# Tuning a nanobody against a DUF4440 protein

The target is a DUF4440 domain-containing protein from Candidatus Koribacter versatilis.

Target sequence: MSSVEDEIRRVEERLRIAQLHCDPKVLDQLLDERMLLLSDGQPYFAKARIMEMYAPHAGPHLKSIHWRDSKIINFGTAAIVICRGEYISDQFNISLEFMRFWLHKGGQWKLIAGTISQPTTD

Starting nanobody, numbered sequentially along the chain: QVQLVESGGGLVQAGGSLRLSCTASGRTSGINAMAWFRQAPGKEREFLATVNVLDGKTYYMDSVKGRFTISRDKGKNTVYLQMDSLKPEDTAVYYCTALEILLGAEYYWGQGTQVTVSS

In silico complex, binder last:
């Protein structure tokens, strides 16, 4: 029997790999239709915009993505993940701070909200 | 959502200098990096330089390192490309880009500015 923490580690890995391999099917499965994102001011329903980034017209090719210093806060049918994500390509290395809100619904974990912010300087 | 406007292109003699600028507008707080690319006639678009808007780290293509310098202003909305010791083979349309990372990564592109280097 898998713990909530083990289940969350699995969906977090699915999220990382789906981004790295540009796999919109897995992203569609993980993202709730009403997912809210706060990245720059006001929160907004982000799924449609995120799915557009996986349209055939390419963004940068990512070499790797890493979840660093991950912390899982378990609420039973919900969980919060806090981590630093590193996005690496030949053209940039970018670190961002993430908080992700997972809800267990309909027999599966869905990402229902998140924040993306830049690391604090010094 | 993000608009990029380049300026500073033009005609210059070999050995000369130009400074390109690019101003971002719209939803700019989500931009993680800004970069310059160029495309010469009949060739594929090539990466030149990137600056990370938070920590200021820069990355350059080897062929332009030492001749081109990317920088940005303190307002974080304008990036520059200083081009020195220009050669005829630097003739191209130069594009400004902005990088946004959400759950994935995407470049926004400007319309480009022509740089022509005569011999």
């Amino acid at each position: 029997m898998s713990s909530v923490e083990d289940e969350i580690r699995r969906v977090e890995e699915r999220l990382r790999i789906a981004q790295l391999h540009c796999d919109p099917k897995v992203l569609d499965q993980l993202l709730d239709e009403r997912m809210l994102l706060l990245s720059d001011g006001q929160p907004y329903f982000a799924k449609a915009r995120i799915m557009e980034m996986y349209a055939p017209h390419a963004g940068p090719h990512l070499k790797s993505i890493h979840w660093r210093d991950s912390k899982i806060i378990n609420f039973g049918t919900a969980a919060i993940v806090i981590c630093r994500g590193e996005y690496i390509s030949d053209q940039f290395n970018i670190s961002l701070e993430f908080m992700r809100f997972w809800l267990h619904k309909g027999g599966q974990w869905k990402l229902i909200a998140g924040t993306i912010s830049q690391p604090t300087t010094d | 959502q993000v608009q990029l406007v380049e300026s500073g292109g033009g005609l210059v003699q070999a050995g000369g200098s130009l400074r390109l600028s690019c101003t971002a507008s719209g939803r700019t707080s989500g931009i993680n990096a800004m970069a310059w690319f160029r495309q010469a006639p009949g060739k594929e678009r090539e990466f030149l330089a990137t600056v990370n808007v938070l920590d200021g780290k820069t990355y350059y293509m080897d062929s332009v390192k030492g001749r081109f310098t990317i920088s940005r202003d303190k307002g974080k909305n304008t990036v520059y490309l200083q081009m020195d010791s220009l050669k005829p083979e630097d003739t191209a349309v130069y594009y400004c880009t902005a990088l946004e990372i959400l759950l994935g990564a995407e470049y926004y592109w400007g319309q480009g500015t022509q740089v022509t280097v005569s011999s």

All structures and outcomes here are computed predictions, not laboratory measurements.

## Candidate 1: Tyr59Phe/Leu99Trp

With Tyr59Phe in CDR2 and Leu99Trp in CDR3, the nanobody is predicted to bind far worse. Originally, Tyr59 rests on the target's Phe92 and Asn93, and Leu99 on its Pro60 and Phe92. The variant has no reliable modelled pose, so crowding by tryptophan is only a guess.

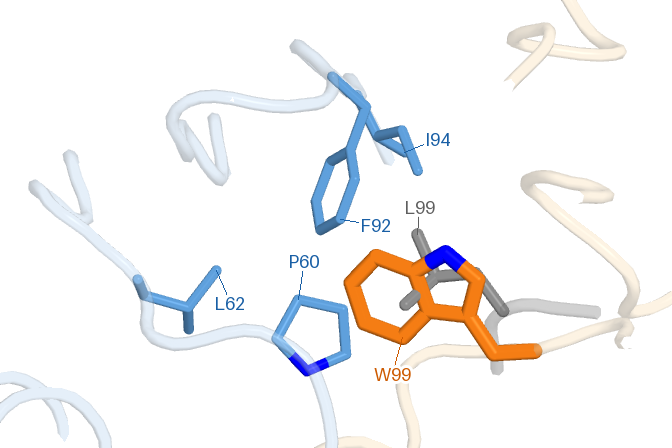
Leu99Trp near target Pro60, Leu62, Phe92 and Ile94, with the old side chain gray, the new one orange and target residues blue. These views use one predicted model apiece and draw its polar contacts as dashes; a bond that most other predictions lack is treated as absent in the text.

## Candidate 2: Ala105Lys/Tyr107Thr

Predicted affinity decreases sharply with Ala105Lys/Tyr107Thr in CDR3. Both original residues lie against the target's Pro60, and Tyr107 also hydrogen-bonds to its Gln91. No dependable pose emerges, and either the added charge or the lost ring could be responsible.

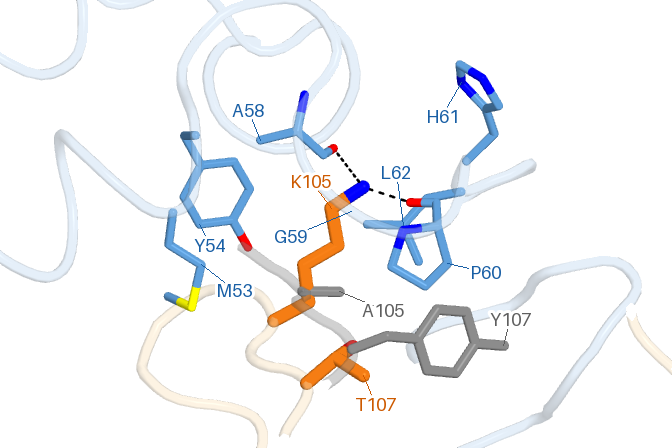
Ala105Lys/Tyr107Thr with target Met53, Tyr54 and the stretch from Ala58 to Leu62.

## Candidate 3: Ala105Leu

Ala105Leu alone gives a much poorer predicted binder. Leucine reaches beyond the target's Pro60 to Leu62 and Phe92, while the binder's Gly104 switches its backbone hydrogen bond from target Gln19 to Tyr54. The extra hydrophobic packing looks favorable, and the contacts do not explain so large a drop.

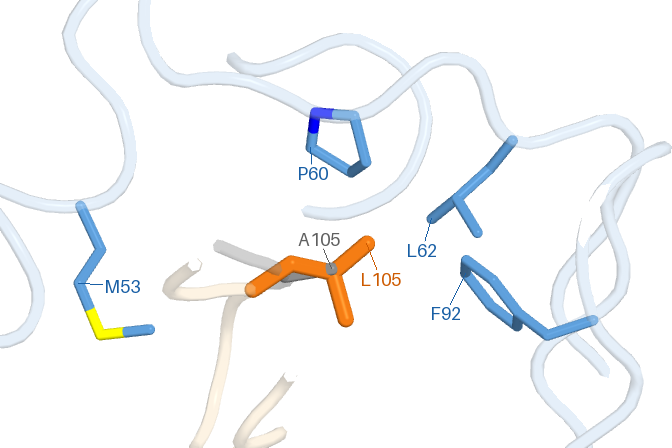
Ala105Leu beside target Met53, Pro60, Leu62 and Phe92.

## Candidate 4: Leu102Gly

Leu102Gly, in CDR3, is predicted to bind more weakly. Leucine packs against the target's helical Arg49 and Met53 and against Ile116 on a strand. Glycine offers only a backbone hydrogen bond to target Tyr87, probably too little to replace a hydrophobic side chain.

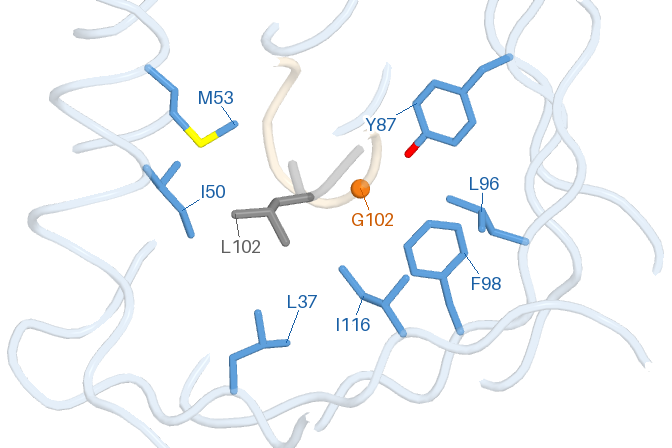
Leu102Gly among target residues including Ile50, Met53, Tyr87 and Ile116.

## Candidate 5: Ser29Lys

Ser29Lys, in CDR1, leaves predicted affinity essentially unchanged. Serine hydrogen-bonds to Asp40 in a target loop, whereas lysine only grazes it and forms no salt bridge. That hydrogen bond appears dispensable, and the starting design remains the parent sequence.

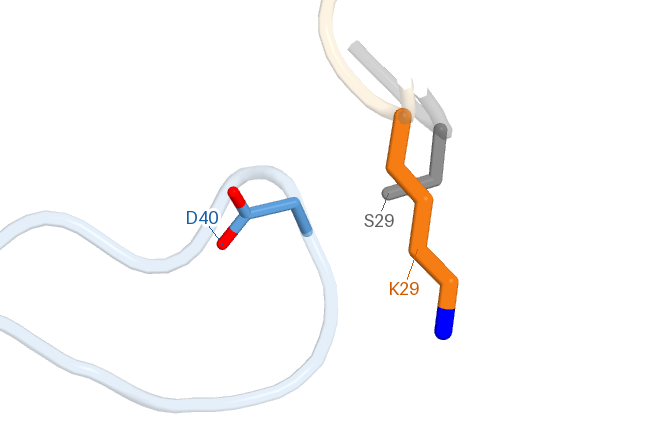
Ser29Lys next to target Asp40.

## Candidate 6: Leu54Gly/Ala105Leu

Leu54Gly/Ala105Leu is predicted to bind better and becomes the parent sequence. In CDR2, Leu54 leans on Gln118, Pro119 and Thr121 of the target's tail. Glycine only brushes that stretch, and the binder's Asn32 gains a hydrogen bond to Gln118. Leu105 now packs against target Pro60, Leu62, Tyr87 and Phe92.

The only difference from candidate 3 is Leu54Gly, so glycine turns the result around in this background. Perhaps less bulk beside the tail lets the nanobody settle in a way that accommodates Leu105.

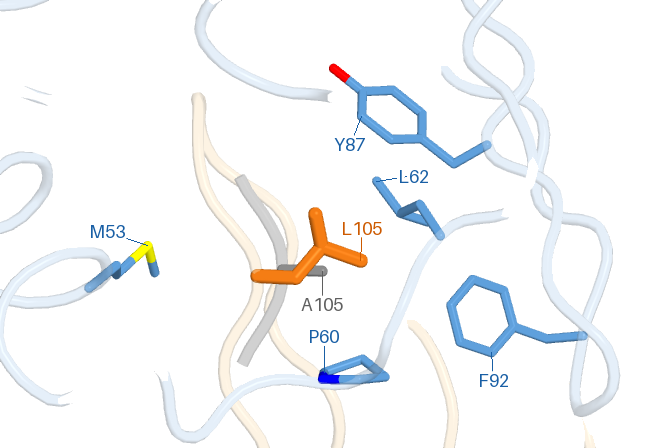
Ala105Leu with target Met53, Pro60, Leu62, Tyr87 and Phe92.

## Candidate 7: Tyr59Glu/Leu103Gly

By the model, Tyr59Glu/Leu103Gly is less likely to bind than the parent sequence. Tyr59 covers target Gln91, Phe92 and Asn93 and hydrogen-bonds to the Asn93 backbone, while glutamate scarcely reaches Gln91. In CDR3, Gly103 keeps the backbone hydrogen bond to target Tyr54 but loses leucine's packing on Leu15, Gln19 and Ile50. Either loss could matter.

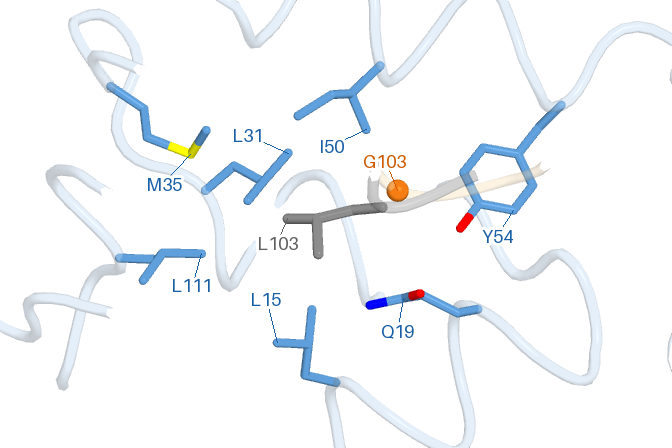
Leu103Gly near target residues including Leu15, Gln19, Ile50 and Tyr54.

## Candidate 8: Tyr107Asp

Tyr107Asp is predicted to bind far more weakly. Aspartate gives up the hydrogen bond to target Gln91 and makes only glancing contact with Pro60. This lone substitution suggests that tyrosine's ring and reach both suit the site, which also fits candidate 2.

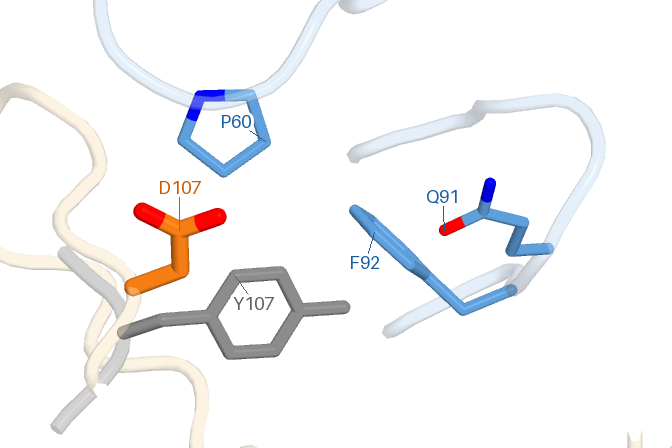
Tyr107Asp with target Pro60, Gln91 and Phe92.

## Candidate 9: Ser29Phe/Leu105Phe

Predicted affinity holds about level with Ser29Phe/Leu105Phe, and the parent sequence stays. Phe29 hardly meets the target's Asp40. Phe105 keeps leucine's contacts with target Pro60, Leu62 and Tyr87 but not Phe92, so a ring seems tolerated here without an evident advantage.

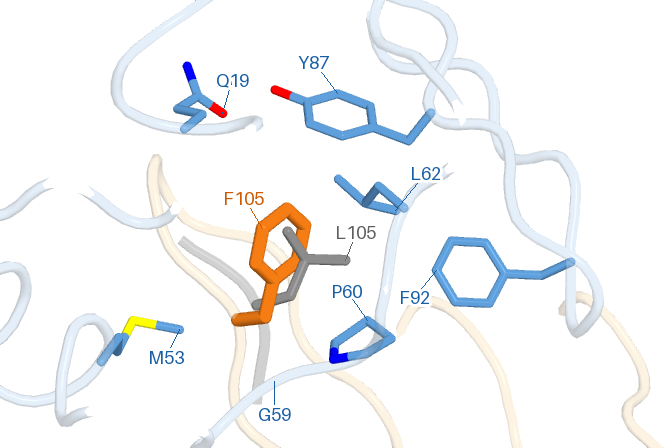
Leu105Phe among target residues including Pro60, Leu62, Tyr87 and Phe92.

## Candidate 10: Glu106Lys

Glu106Lys, in CDR3, is predicted to bind more tightly and is carried forward. Glutamate forms a salt bridge with the target's Arg49, and lysine puts a like charge there instead, which would ordinarily be unfavorable.

However, lysine keeps the packing on target Met53 and adds Ala58, and the binder's Tyr107 gains a backbone-to-backbone hydrogen bond with Ala58. A closer fit to this target loop may outweigh the electrostatic cost.

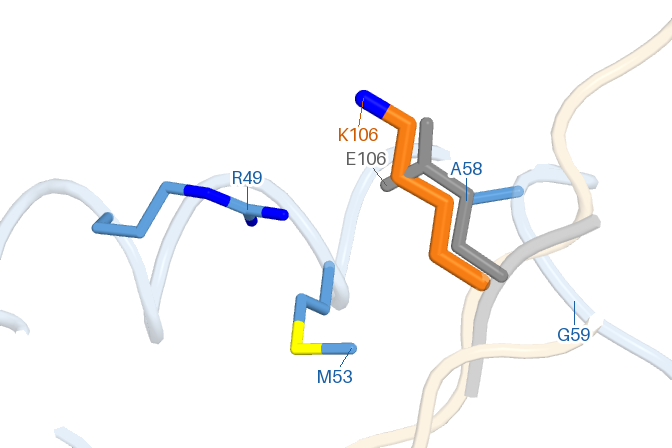
Glu106Lys beside target Arg49, Met53, Ala58 and Gly59.

## Candidate 11: Ala33Val/Gly104Tyr

The pair Ala33Val/Gly104Tyr makes a far poorer predicted binder. Both original residues touch the target only lightly. Val33, in CDR1, now packs on target Phe92 and Ile94, while Tyr104 presses against Leu27, Ile50, Met51, Met53 and Tyr54, adding hydrogen bonds to the helix backbone.

Meanwhile, the binder's Glu100 loses its salt bridge to Arg49, and its Tyr59 loses contact with Asn93. The added bulk may displace existing interactions, though neither substitution can be singled out.

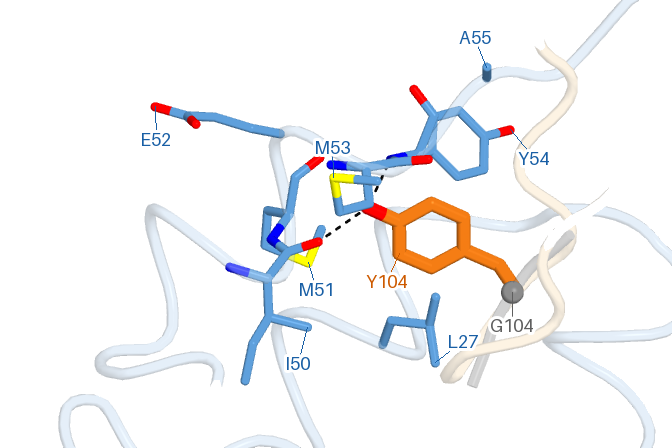
Gly104Tyr with target Leu27 and the stretch from Ile50 to Ala55.

## Candidate 12: Val53Thr/Leu103Tyr

Predicted affinity increases with Val53Thr/Leu103Tyr, the next parent sequence. In CDR2, valine only skims the target's Gln118, whereas the similarly sized threonine hydrogen-bonds to it. The binder's Asn52 also gains a bond to Gln118, and its Gly56 one to Asp122.

Leu103 packs on target Leu37 and Ile50. Tyrosine instead spans Leu15, Gln19, Met35, Ile50, Phe98, Arg100, Leu111 and Ile116, hydrogen-bonding to Arg100 and keeping the backbone bond to Tyr54. A ring with a polar tip plausibly suits this largely hydrophobic pocket between helices and strands, but the two substitutions share the credit.

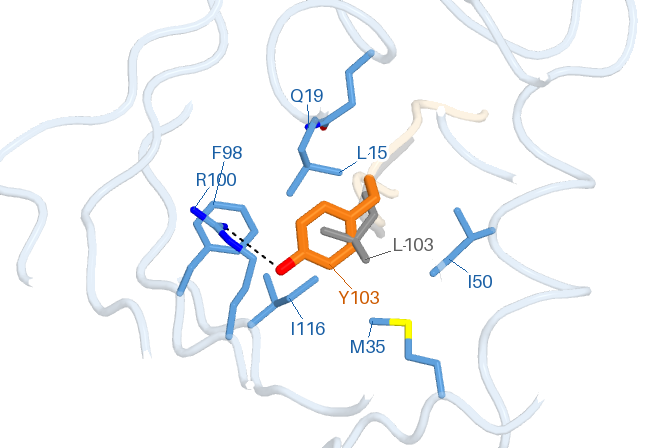
Leu103Tyr among target Leu15, Gln19, Met35, Ile50, Phe98, Arg100 and Ile116.

## Candidate 13: Ala33Pro

With Ala33Pro, the nanobody is predicted to bind worse. Proline turns alanine's faint contact with target Ile94 into packing on Phe92 and Ile94. Yet the binder's Asn32 and Asn52 each lose a hydrogen bond to Gln118, and its Thr50 loses one to Gln91. As with valine, extra bulk here may unsettle the neighbors, and proline also constrains the backbone.

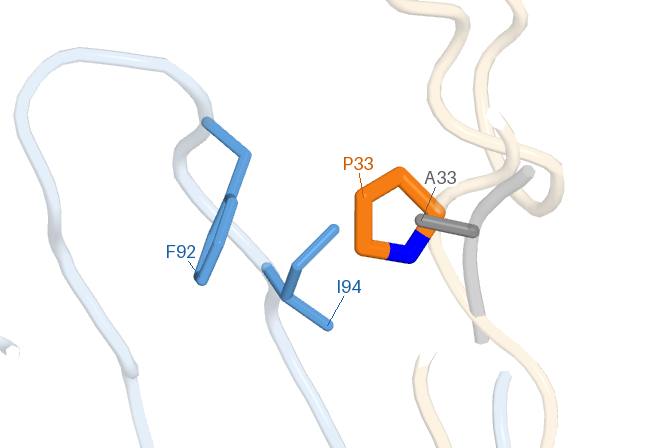
Ala33Pro against target Phe92 and Ile94.

## Candidate 14: Tyr59Leu/Gly104Thr

Tyr59Leu/Gly104Thr is much less likely to bind, according to the model. Leu59 retains contact with target Gln91 but loses Phe92 and Asn93, including the hydrogen bond. Thr104 merely grazes Met53, where glycine lightly touches Gln19, Met53 and Tyr54. Losing either tyrosine's coverage or glycine's flexibility could explain the result.

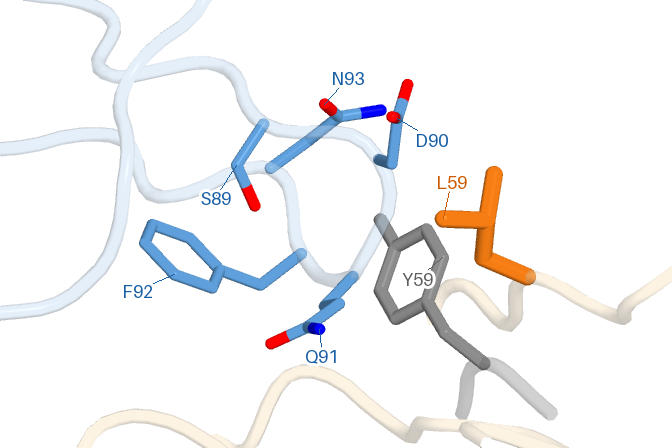
Tyr59Leu alongside the target stretch from Ser89 to Asn93.

## Candidate 15: Leu102Val

Leu102Val is predicted to bind about as well as the parent sequence and is not kept. Leucine contacts target Leu37, Arg49, Ile50 and Met53, while valine contacts Ile50 and Ile116. Taken with the glycine result, this suggests the site needs a hydrophobic side chain but allows some variation in size.

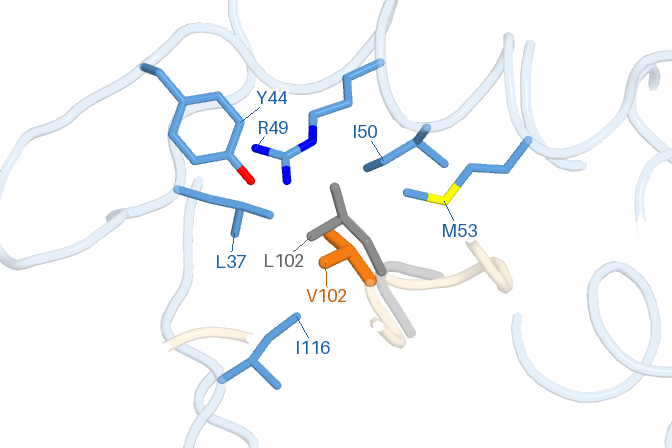
Leu102Val among target Leu37, Tyr44, Arg49, Ile50, Met53 and Ile116.

## What this target wants

Candidate 12 is the best design overall, carrying Val53Thr/Leu54Gly/Leu103Tyr/Ala105Leu/Glu106Lys. It is predicted to bind far better than the starting nanobody, with a confidently modelled interface.

Final sequence: QVQLVESGGGLVQAGGSLRLSCTASGRTSGINAMAWFRQAPGKEREFLATVNTGDGKTYYMDSVKGRFTISRDKGKNTVYLQMDSLKPEDTAVYYCTALEILYGLKYYWGQGTQVTVSS

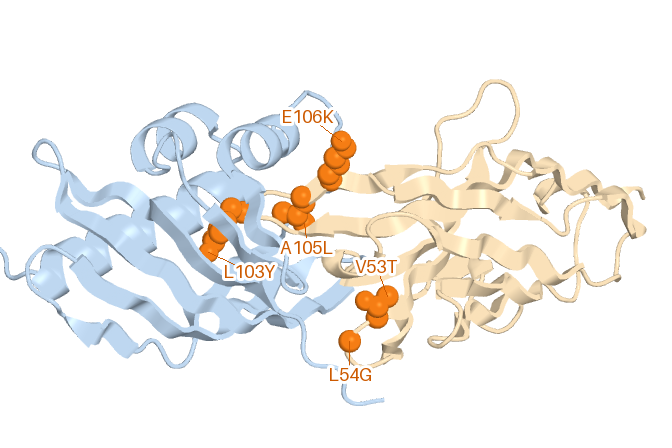
The final complex, with the target pale blue, the binder pale orange and side chains that differ from the start shown as orange spheres.

The predictions favor a largely hydrophobic CDR3. Binder Leu99, Ile101 and Leu105 cover the target patch around Pro60, Tyr87 and Phe92, and position 102 takes leucine or valine beside Ile50. Tyr103 fills the pocket reaching target Arg100, Lys106 lies on Met53, and Tyr107 links Pro60 with Gln91. Binder Glu100 supplies the salt bridge to Arg49.

Along the target's tail, the favored binder residues are small or polar: Asn32, Asn52 and Thr53 hydrogen-bond to Gln118, and Gly54 to the Thr121 backbone. Leu105 helps only in designs that also carry Gly54. Tyrosine appears preferred at binder position 59, although it is only ever replaced alongside another substitution, while position 29 is permissive.

The predictions argue against stripping the side chain from binder position 102, replacing Tyr107 with a short polar residue, or enlarging Ala33. Paired substitutions also advise caution about enlarging Gly104 or Leu99. On this target, new contacts can come at the expense of the ones already holding the loops in place.